Engineer: What is the target, and where does the binder sit on it?

Analyst: It is an SHSP domain-containing protein from Flammeovirga, and the sequence may cover just one domain. The site spans several strands, a short helix and nearby loops. Every structure and every shift in binding here is computed, with no measurement to confirm it.

Engineer: The target sequence is: MSDVVNVLDTVNPLDAQVPMNVKEYAEGFTVEIVIPGVKKEDVEIAIDQNKLVVTYKHTEVEQEGVTYLKREFVGKDFKRSFTLPNNINVEGINASYDDGILSVVLPKNTPAEKKTIEIS

The starting nanobody, numbered sequentially rather than by an antibody scheme, is: QVQLVESGGGVVQAGGSLRLSCAASGSDFKDNSMAWYRQAPGNVRRLVAAIGKLGNIINYEDSVRGRFTISRDNAENTVSLQMNSLKPEDTAIYYCNVISPDKRDKRPLFSWGQGTQVTVSS

Folding the sequences together gives this model.
Amino acid sequence: MSDVVNVLDTVNPLDAQVPMNVKEYAEGFTVEIVIPGVKKEDVEIAIDQNKLVVTYKHTEVEQEGVTYLKREFVGKDFKRSFTLPNNINVEGINASYDDGILSVVLPKNTPAEKKTIEIS
Amino acid sequence: QVQLVESGGGVVQAGGSLRLSCAASGSDFKDNSMAWYRQAPGNVRRLVAAIGKLGNIINYEDSVRGRFTISRDNAENTVSLQMNSLKPEDTAIYYCNVISPDKRDKRPLFSWGQGTQVTVSS
């Protein structure tokens, strides 16, 4: 049983509907968080002790001349924390945002390698 | 795409010092954390020291803490590792590294230099 499962046990009612994946590779992990329609500059990613903390503060946009006939989602603030796996190069944590998905890479201190000649 | 060239390795007696340097070119050096990894014969590569993009304080492997100092110069696009009080167990190939999300599947992508040999004789 991996420590990754424990990272996903932190659930906040406001965050219960934010879908995510945690993927493990030989090189490390990637956390994918589905947060469409945000500005990446409004997302904060921080390390607090042994936790990765992702925070988003929603900015409401006033709309004129619109009536919602159906509204199944609204923008909301969210905050998610994840316990980091052991053996993570914390300074190498990096993120990107594409197509409504925030991807956070968690590189290992000892990335596994295939039996191949290293190419530079 | 980033290109990394290490230099400064060599043979030194135990107790001596070396300064490794890594010149980076290509992609946005200043936007990425940098690290030194090392690989001793028969072992896997292991983190030695890492430094954040702003030059933040970094973690060192316990065995090098207090002896090694990582630093970066964003104006010159270089990262350095000052190694003091060298021991035979520090013998390894030292690699400079940048980590980024892989464009295709967002796995951690390690961009390595060619490495520089450090040999510490007793």

Our opening step is R107H. Is that variant a stronger binder than its parent, the best design so far, or a weaker one?

Analyst: A far weaker one, by prediction. In CDR3, the binder's Arg107 lies against target Tyr25 and forms a salt bridge with target Glu27. Histidine is shorter and mostly neutral, so it probably cannot keep that pairing. The variant has no dependable pose.

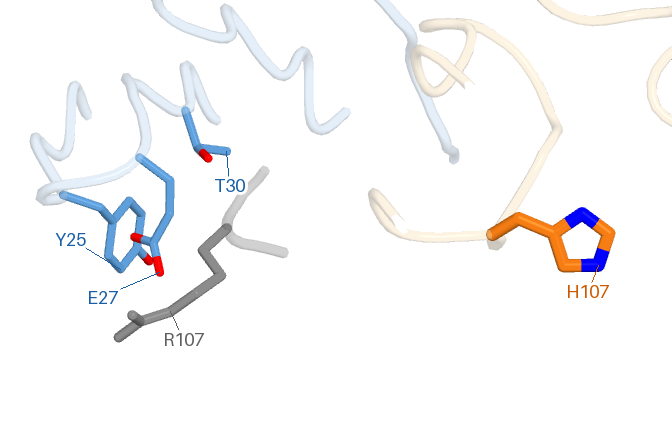
R107H overlaid on the parent's pose near target Tyr25, Glu27 and Thr30, with the old side chain gray, the new one orange and target residues blue. Throughout, dashed lines are the polar contacts of just the one model drawn; the text follows the consensus of the predictions, so the two can differ.

Engineer: Would ordering N32H, A35Y, G52R and F110R together give me a better binder?

Analyst: No, a worse one is predicted, with no clear placement. In the parent, CDR1 Asn32 hydrogen-bonds to target Asn94, and CDR3 Phe110 rests on target Glu27, Pro107 and Pro111. The binder's Ala35 and Gly52 only graze target Asn89 and Glu91, respectively. Crowding at those small positions or loss of the aromatic ring could hurt, but the effects cannot be separated.

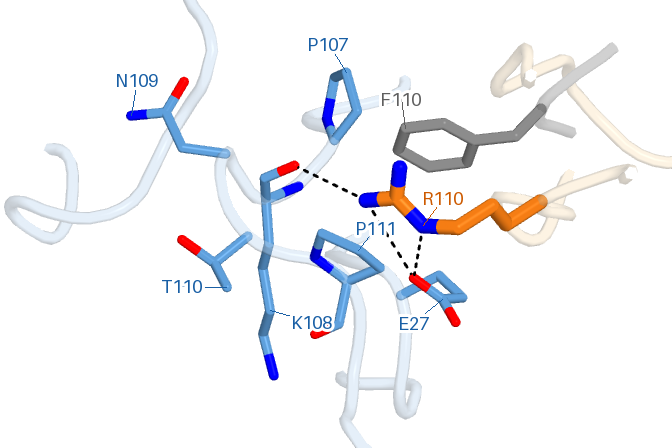
F110R with target Glu27, Pro107 and Pro111 among the surrounding residues.

Engineer: Is the S33K variant going to bind the target worse?

Analyst: Yes, it is expected to. CDR1 Ser33 hydrogen-bonds to the backbone of target Glu91, in the short helix. Lysine might seem a good match for a glutamate, but a close backbone contact probably suits a small side chain, and no convincing pose emerges.

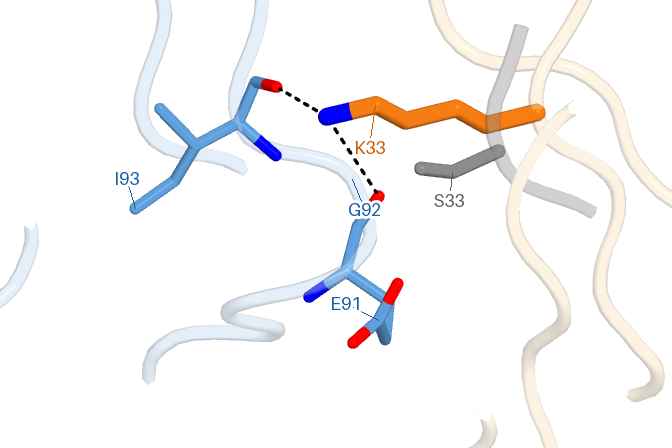
S33K beside target Glu91, Gly92 and Ile93.

Engineer: Does I57T undermine what the parent already does well?

Analyst: No, it builds on it, with better predicted binding. CDR2 Ile57 only brushes target Glu91, whereas threonine hydrogen-bonds to it. A hydroxyl plausibly makes a better neighbour for that acid than a hydrocarbon does. This variant becomes the parent.

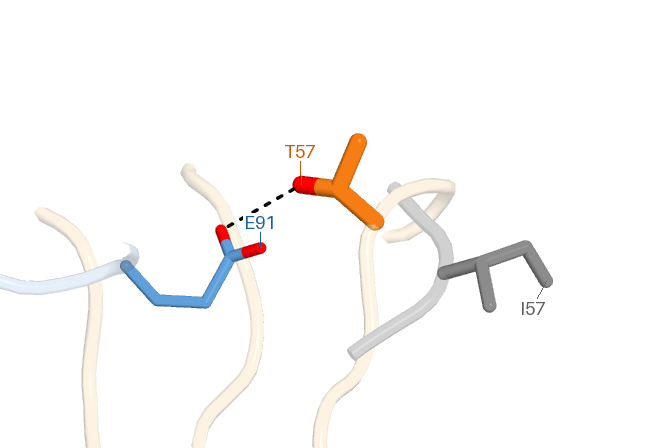
I57T next to target Glu91.

Engineer: Is a variant with S33R, A35V, G52Q and P108V worse at binding than that parent?

Analyst: Yes, far worse in the prediction, and its position is unresolved. CDR3 Pro108 normally nestles among target Tyr25, Glu27, Gly28, Phe29, Val105 and Pro107, and valine lacks its backbone-fixing ring. The variant also replaces the binder's hydrogen-bonding Ser33 and enlarges positions 35 and 52, so no single substitution can be blamed.

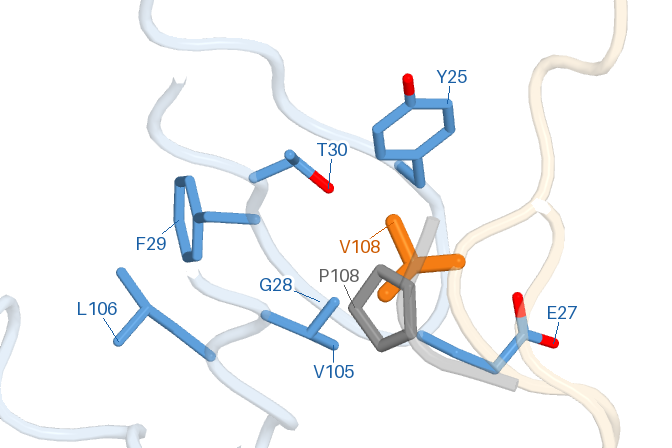
P108V among target residues including Tyr25, Glu27, Gly28, Phe29 and Val105.

Engineer: Could D28I boost the binder's affinity?

Analyst: No, it likely reduces binding sharply, leaving no reliable model of the complex. CDR1 Asp28 has no lasting contact with the target, so contacts do not explain this. It may help shape its own loop.

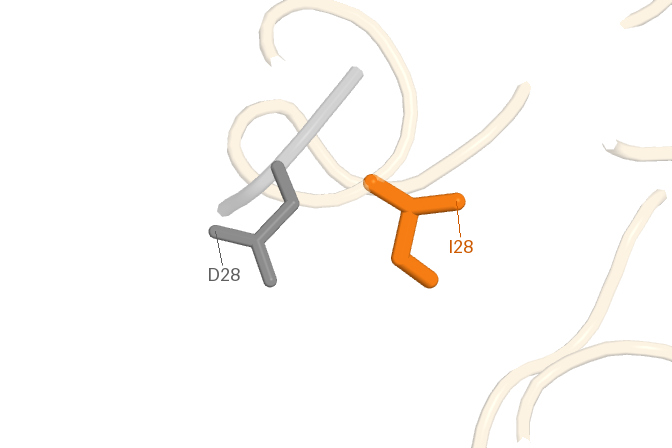
D28I overlaid on the parent's pose, with no target residue near enough to draw.

Engineer: Which describes K30E, G55F, N56D and P101H combined: a stronger binder or a weaker one?

Analyst: A stronger one, as modelled. CDR2 Gly55 makes no steady contact, but phenylalanine there covers target Ile45, Ala46, Ile47 and Ile93, and the binder's Leu54 now reaches Ile45 too. CDR3 Pro101 leans on target Asn94 and Val105; histidine keeps the Val105 contact and hydrogen-bonds to Asn94. Binder positions 30 and 56 stay clear of the target.

The binder's Ser33 and framework Tyr37 lose their hydrogen bonds, while Tyr37 and Val44 pick up packing on target Thr110 and Ala112, respectively. Burying a hydrophobic patch and adding a polar partner are both plausible gains, though neither is isolated. All four substitutions carry forward.

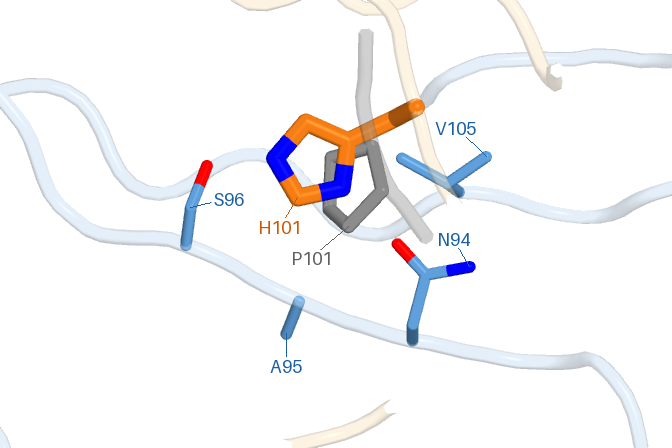
P101H beside target Asn94, Ala95, Ser96 and Val105.

Engineer: Would ordering P108D get me something better than I have now?

Analyst: No, something predicted to be far worse, with no settled pose. The binder's Pro108 fits against target Tyr25, Glu27, Gly28, Val105 and Pro107. Aspartate would put a negative charge in a largely nonpolar niche beside a glutamate, and would probably loosen the loop too.

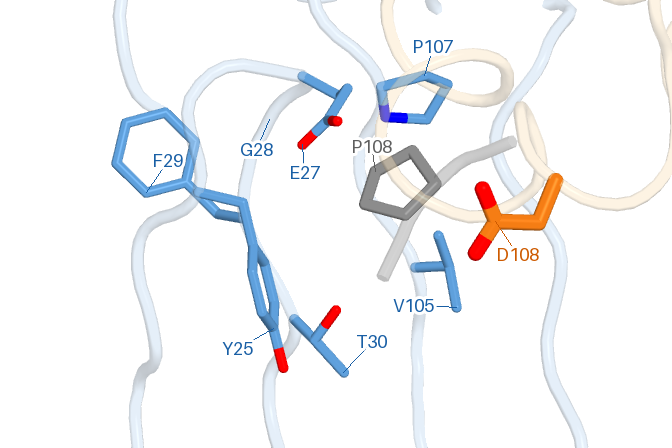
P108D overlaid on the parent's pose, near target Tyr25, Glu27, Val105 and Pro107.

Engineer: Will F55G, D56N, H101P and L109I together bind worse?

Analyst: Yes, worse in the model. Glycine at binder position 55 abandons the isoleucine patch, and Leu54 leaves target Ile45. Proline at 101 touches target Asn94 without the hydrogen bond. Binder positions 56 and 109 have no steady contacts before or after. The binder's Ser33 and Tyr37 regain their hydrogen bonds, which apparently does not compensate.

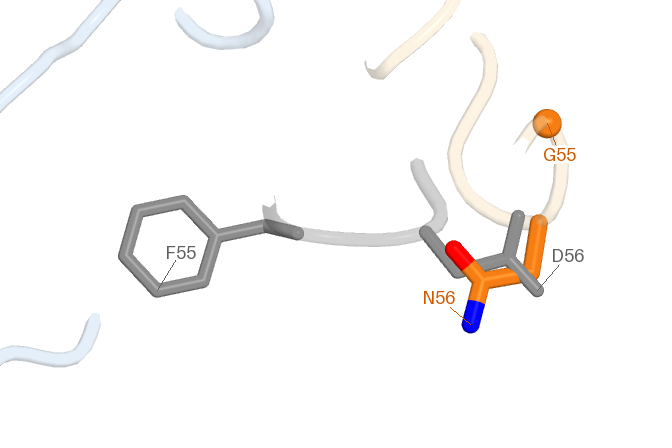
F55G and D56N, with the old binder overlaid on the new pose and no target residue near enough to draw.

Engineer: Does S100D undercut the parent's hold on the target?

Analyst: No, it keeps pace in predicted binding. CDR3 Ser100 skims target Asn94 and Val105, while Asp100 makes a backbone hydrogen bond to Asn94. The binder's Tyr37 also recovers hydrogen bonds to target Asn89 and the Lys108 backbone, though some framework packing goes. A backbone bond needs no particular side chain, so the acid may add little. The parent stays.

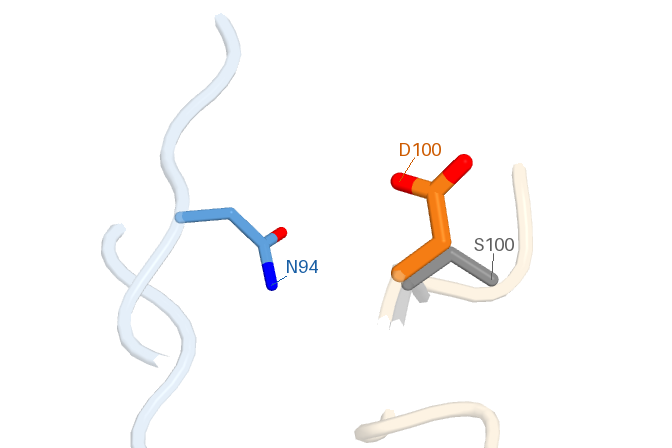
S100D next to target Asn94.

Engineer: Is the combination of S33A, T57S, H101D and K106Y a poorer binder than the parent?

Analyst: Yes, it is predicted to be much poorer, and cannot be placed with confidence. CDR3 Lys106 forms a salt bridge with target Asp98, hydrogen-bonds to Ser96, packs against Ser103 and makes a backbone hydrogen bond to Thr30. Tyrosine cannot supply its charge, and aspartate removes the binder's His101 ring from target Asn94 and Val105. The binder's Ser33 and Thr57 touch target Glu91 only lightly in this parent. That makes the CDR3 changes the likelier causes, though this is an inference.

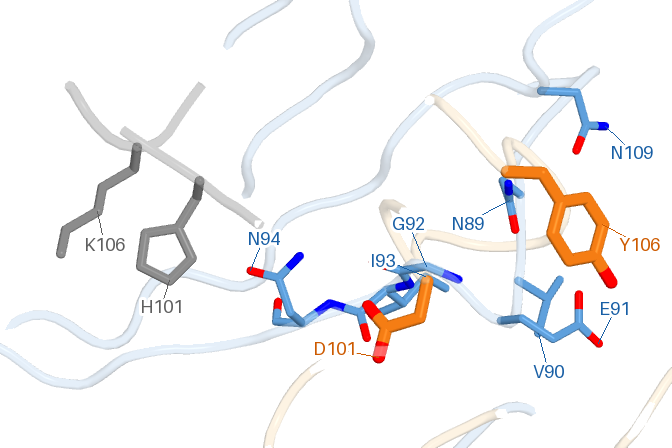
K106Y and H101D overlaid on the parent's pose, with target residues including Asn89, Glu91, Ile93 and Asn94.

Engineer: Could E30K, L54R, F55P and H101P strengthen binding?

Analyst: No, they likely weaken it. The binder's Leu54 and Phe55 cover the patch around target Ile45 and Ile93, and neither arginine nor proline holds on there. Proline at binder position 101 still meets target Asn94 and Val105 but forms no hydrogen bond, and position 30 remains out of contact. As in the earlier reversal, Phe55 and His101 leave together, so their individual worth is unknown.

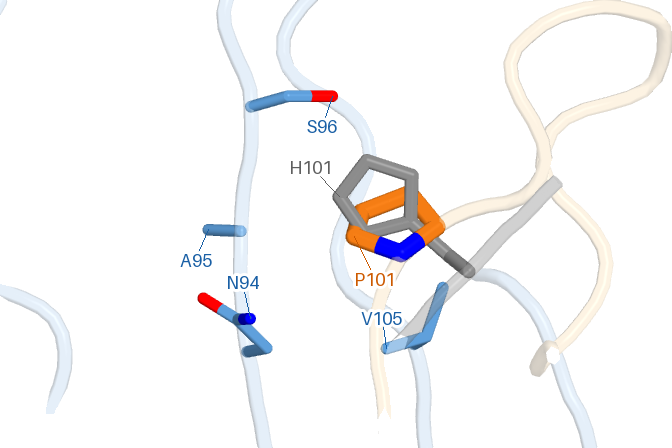
H101P beside target Asn94, Ala95, Ser96 and Val105.

Engineer: Is N97S a stronger binder than the parent, or a weaker one?

Analyst: A stronger one, according to the prediction. At the base of CDR3, neither Asn97 nor serine steadily touches the target. The binder's Ser33 and Tyr37 regain their hydrogen bonds as some framework packing is lost, but that exchange also appears in weaker variants, so it is not a sufficient explanation. The smaller side chain may help the loop settle. This is the new parent.

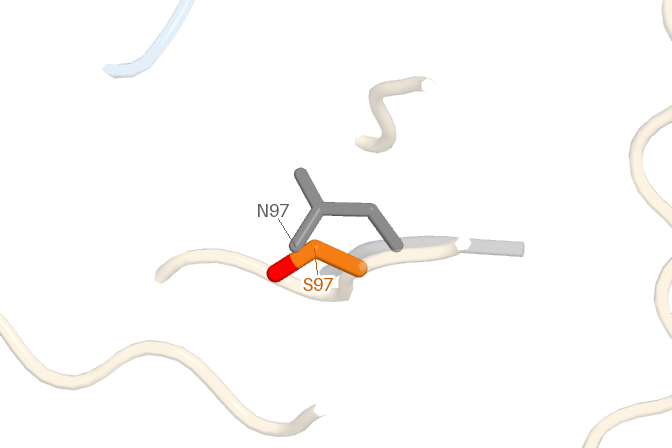
N97S, with no target residue near enough to draw.

Engineer: If I order F110M, do I get a better binder?

Analyst: No, expect a worse one. The binder's Phe110 spans target Glu27, Pro107 and Pro111. Methionine keeps the prolines but loses Glu27, and the binder's Ser100 drops the backbone hydrogen bond it makes to target Asn94 in this parent. A flat, rigid ring seems to fill this space better than a flexible chain.

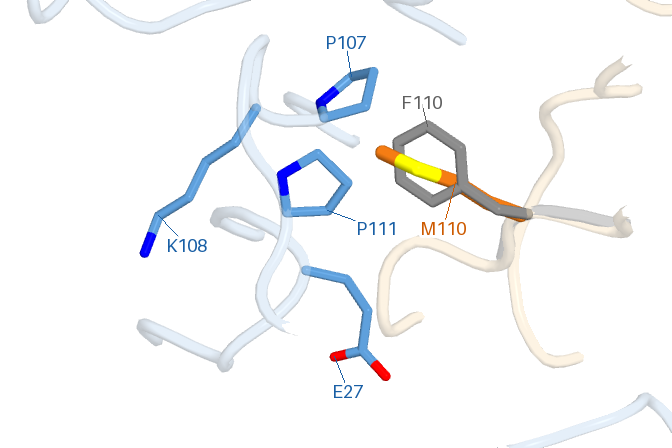
F110M among target Glu27, Pro107, Lys108 and Pro111.

Engineer: Is R107P going to bind worse?

Analyst: Yes, far worse by prediction, with no trustworthy pose. The binder's Arg107 packs against target Tyr25 and Lys114 and pairs with Glu27. Proline removes the like charge near Lys114, but also the salt bridge, and it constrains the backbone. Together with the histidine result, this suggests that arginine's reach and charge matter.

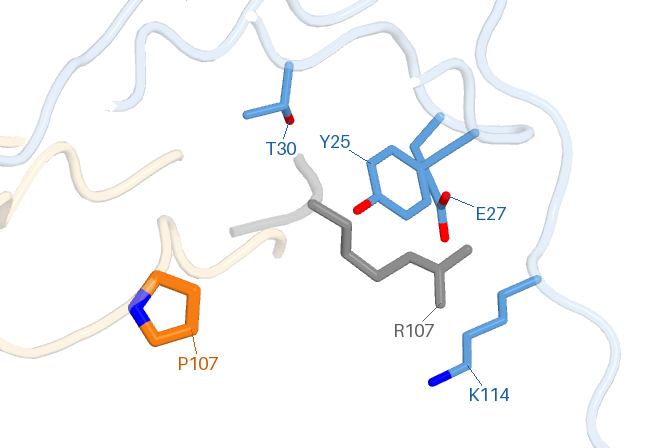
R107P overlaid on the parent's pose near target Tyr25, Glu27, Thr30 and Lys114.

Engineer: Does P108H undermine the parent's interface?

Analyst: Yes, severely in the prediction, and no firm pose remains. Histidine is probably too bulky and polar for the niche that the binder's Pro108 fills between target Tyr25, Val105 and Pro107. Like aspartate, it also gives up proline's rigidity.

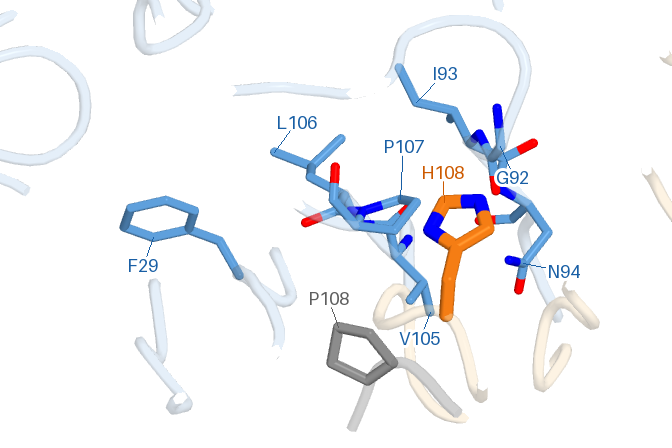
P108H overlaid on the parent's pose, with target residues including Phe29, Val105 and Pro107.

Engineer: Is S100E worse at binding than the parent?

Analyst: No, it is modelled as equivalent. The binder's Ser100 has a backbone hydrogen bond to target Asn94, while glutamate only grazes Asn94 and Val105. Gaining that bond with aspartate and losing it here both leave the outcome level, so it seems to count for little. The parent is kept.

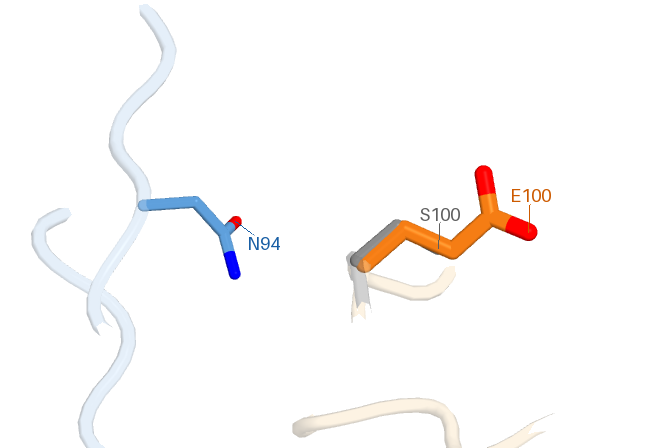
S100E next to target Asn94.

Engineer: Which design comes out best overall?

Analyst: The one carrying K30E, G55F, N56D, I57T, N97S and P101H. It is predicted to bind far better than the start, with a confidently modelled interface. Its sequence is: QVQLVESGGGVVQAGGSLRLSCAASGSDFEDNSMAWYRQAPGNVRRLVAAIGKLFDTINYEDSVRGRFTISRDNAENTVSLQMNSLKPEDTAIYYCSVISHDKRDKRPLFSWGQGTQVTVSS

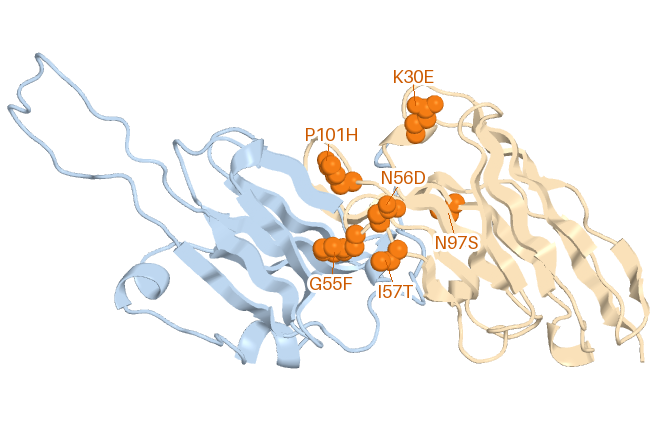
The whole final complex, with the target pale blue, the binder pale orange and side chains that differ from the start as orange spheres.

Engineer: So what does this target want from a binder?

Analyst: The predictions favor keeping the CDR3 core: a long positive Arg107 for target Glu27 and Tyr25, a compact, rigid Pro108 in the neighbouring niche, and an aromatic Phe110 over target Pro107 and Pro111. They also favor small polar side chains, Ser33 and Thr57, beside target Glu91.

With less certainty, since these change only in groups, they favor hydrophobic Leu54 and Phe55 on the isoleucine patch, a hydrogen-bonding His101 at target Asn94, and a positive Lys106 for target Asp98. Framework Tyr37, Arg45 and Leu47 hold the target loops around Asn89 and Asn109 to Glu113, but go untested.

Binder position 100 tolerates either acid without predicted gain. The predictions argue against long basic residues at binder position 33, charge or bulk at 108, and giving up the arginine at 107. Residues away from the target matter too, with aspartate favored over isoleucine at binder position 28 and serine over asparagine at 97.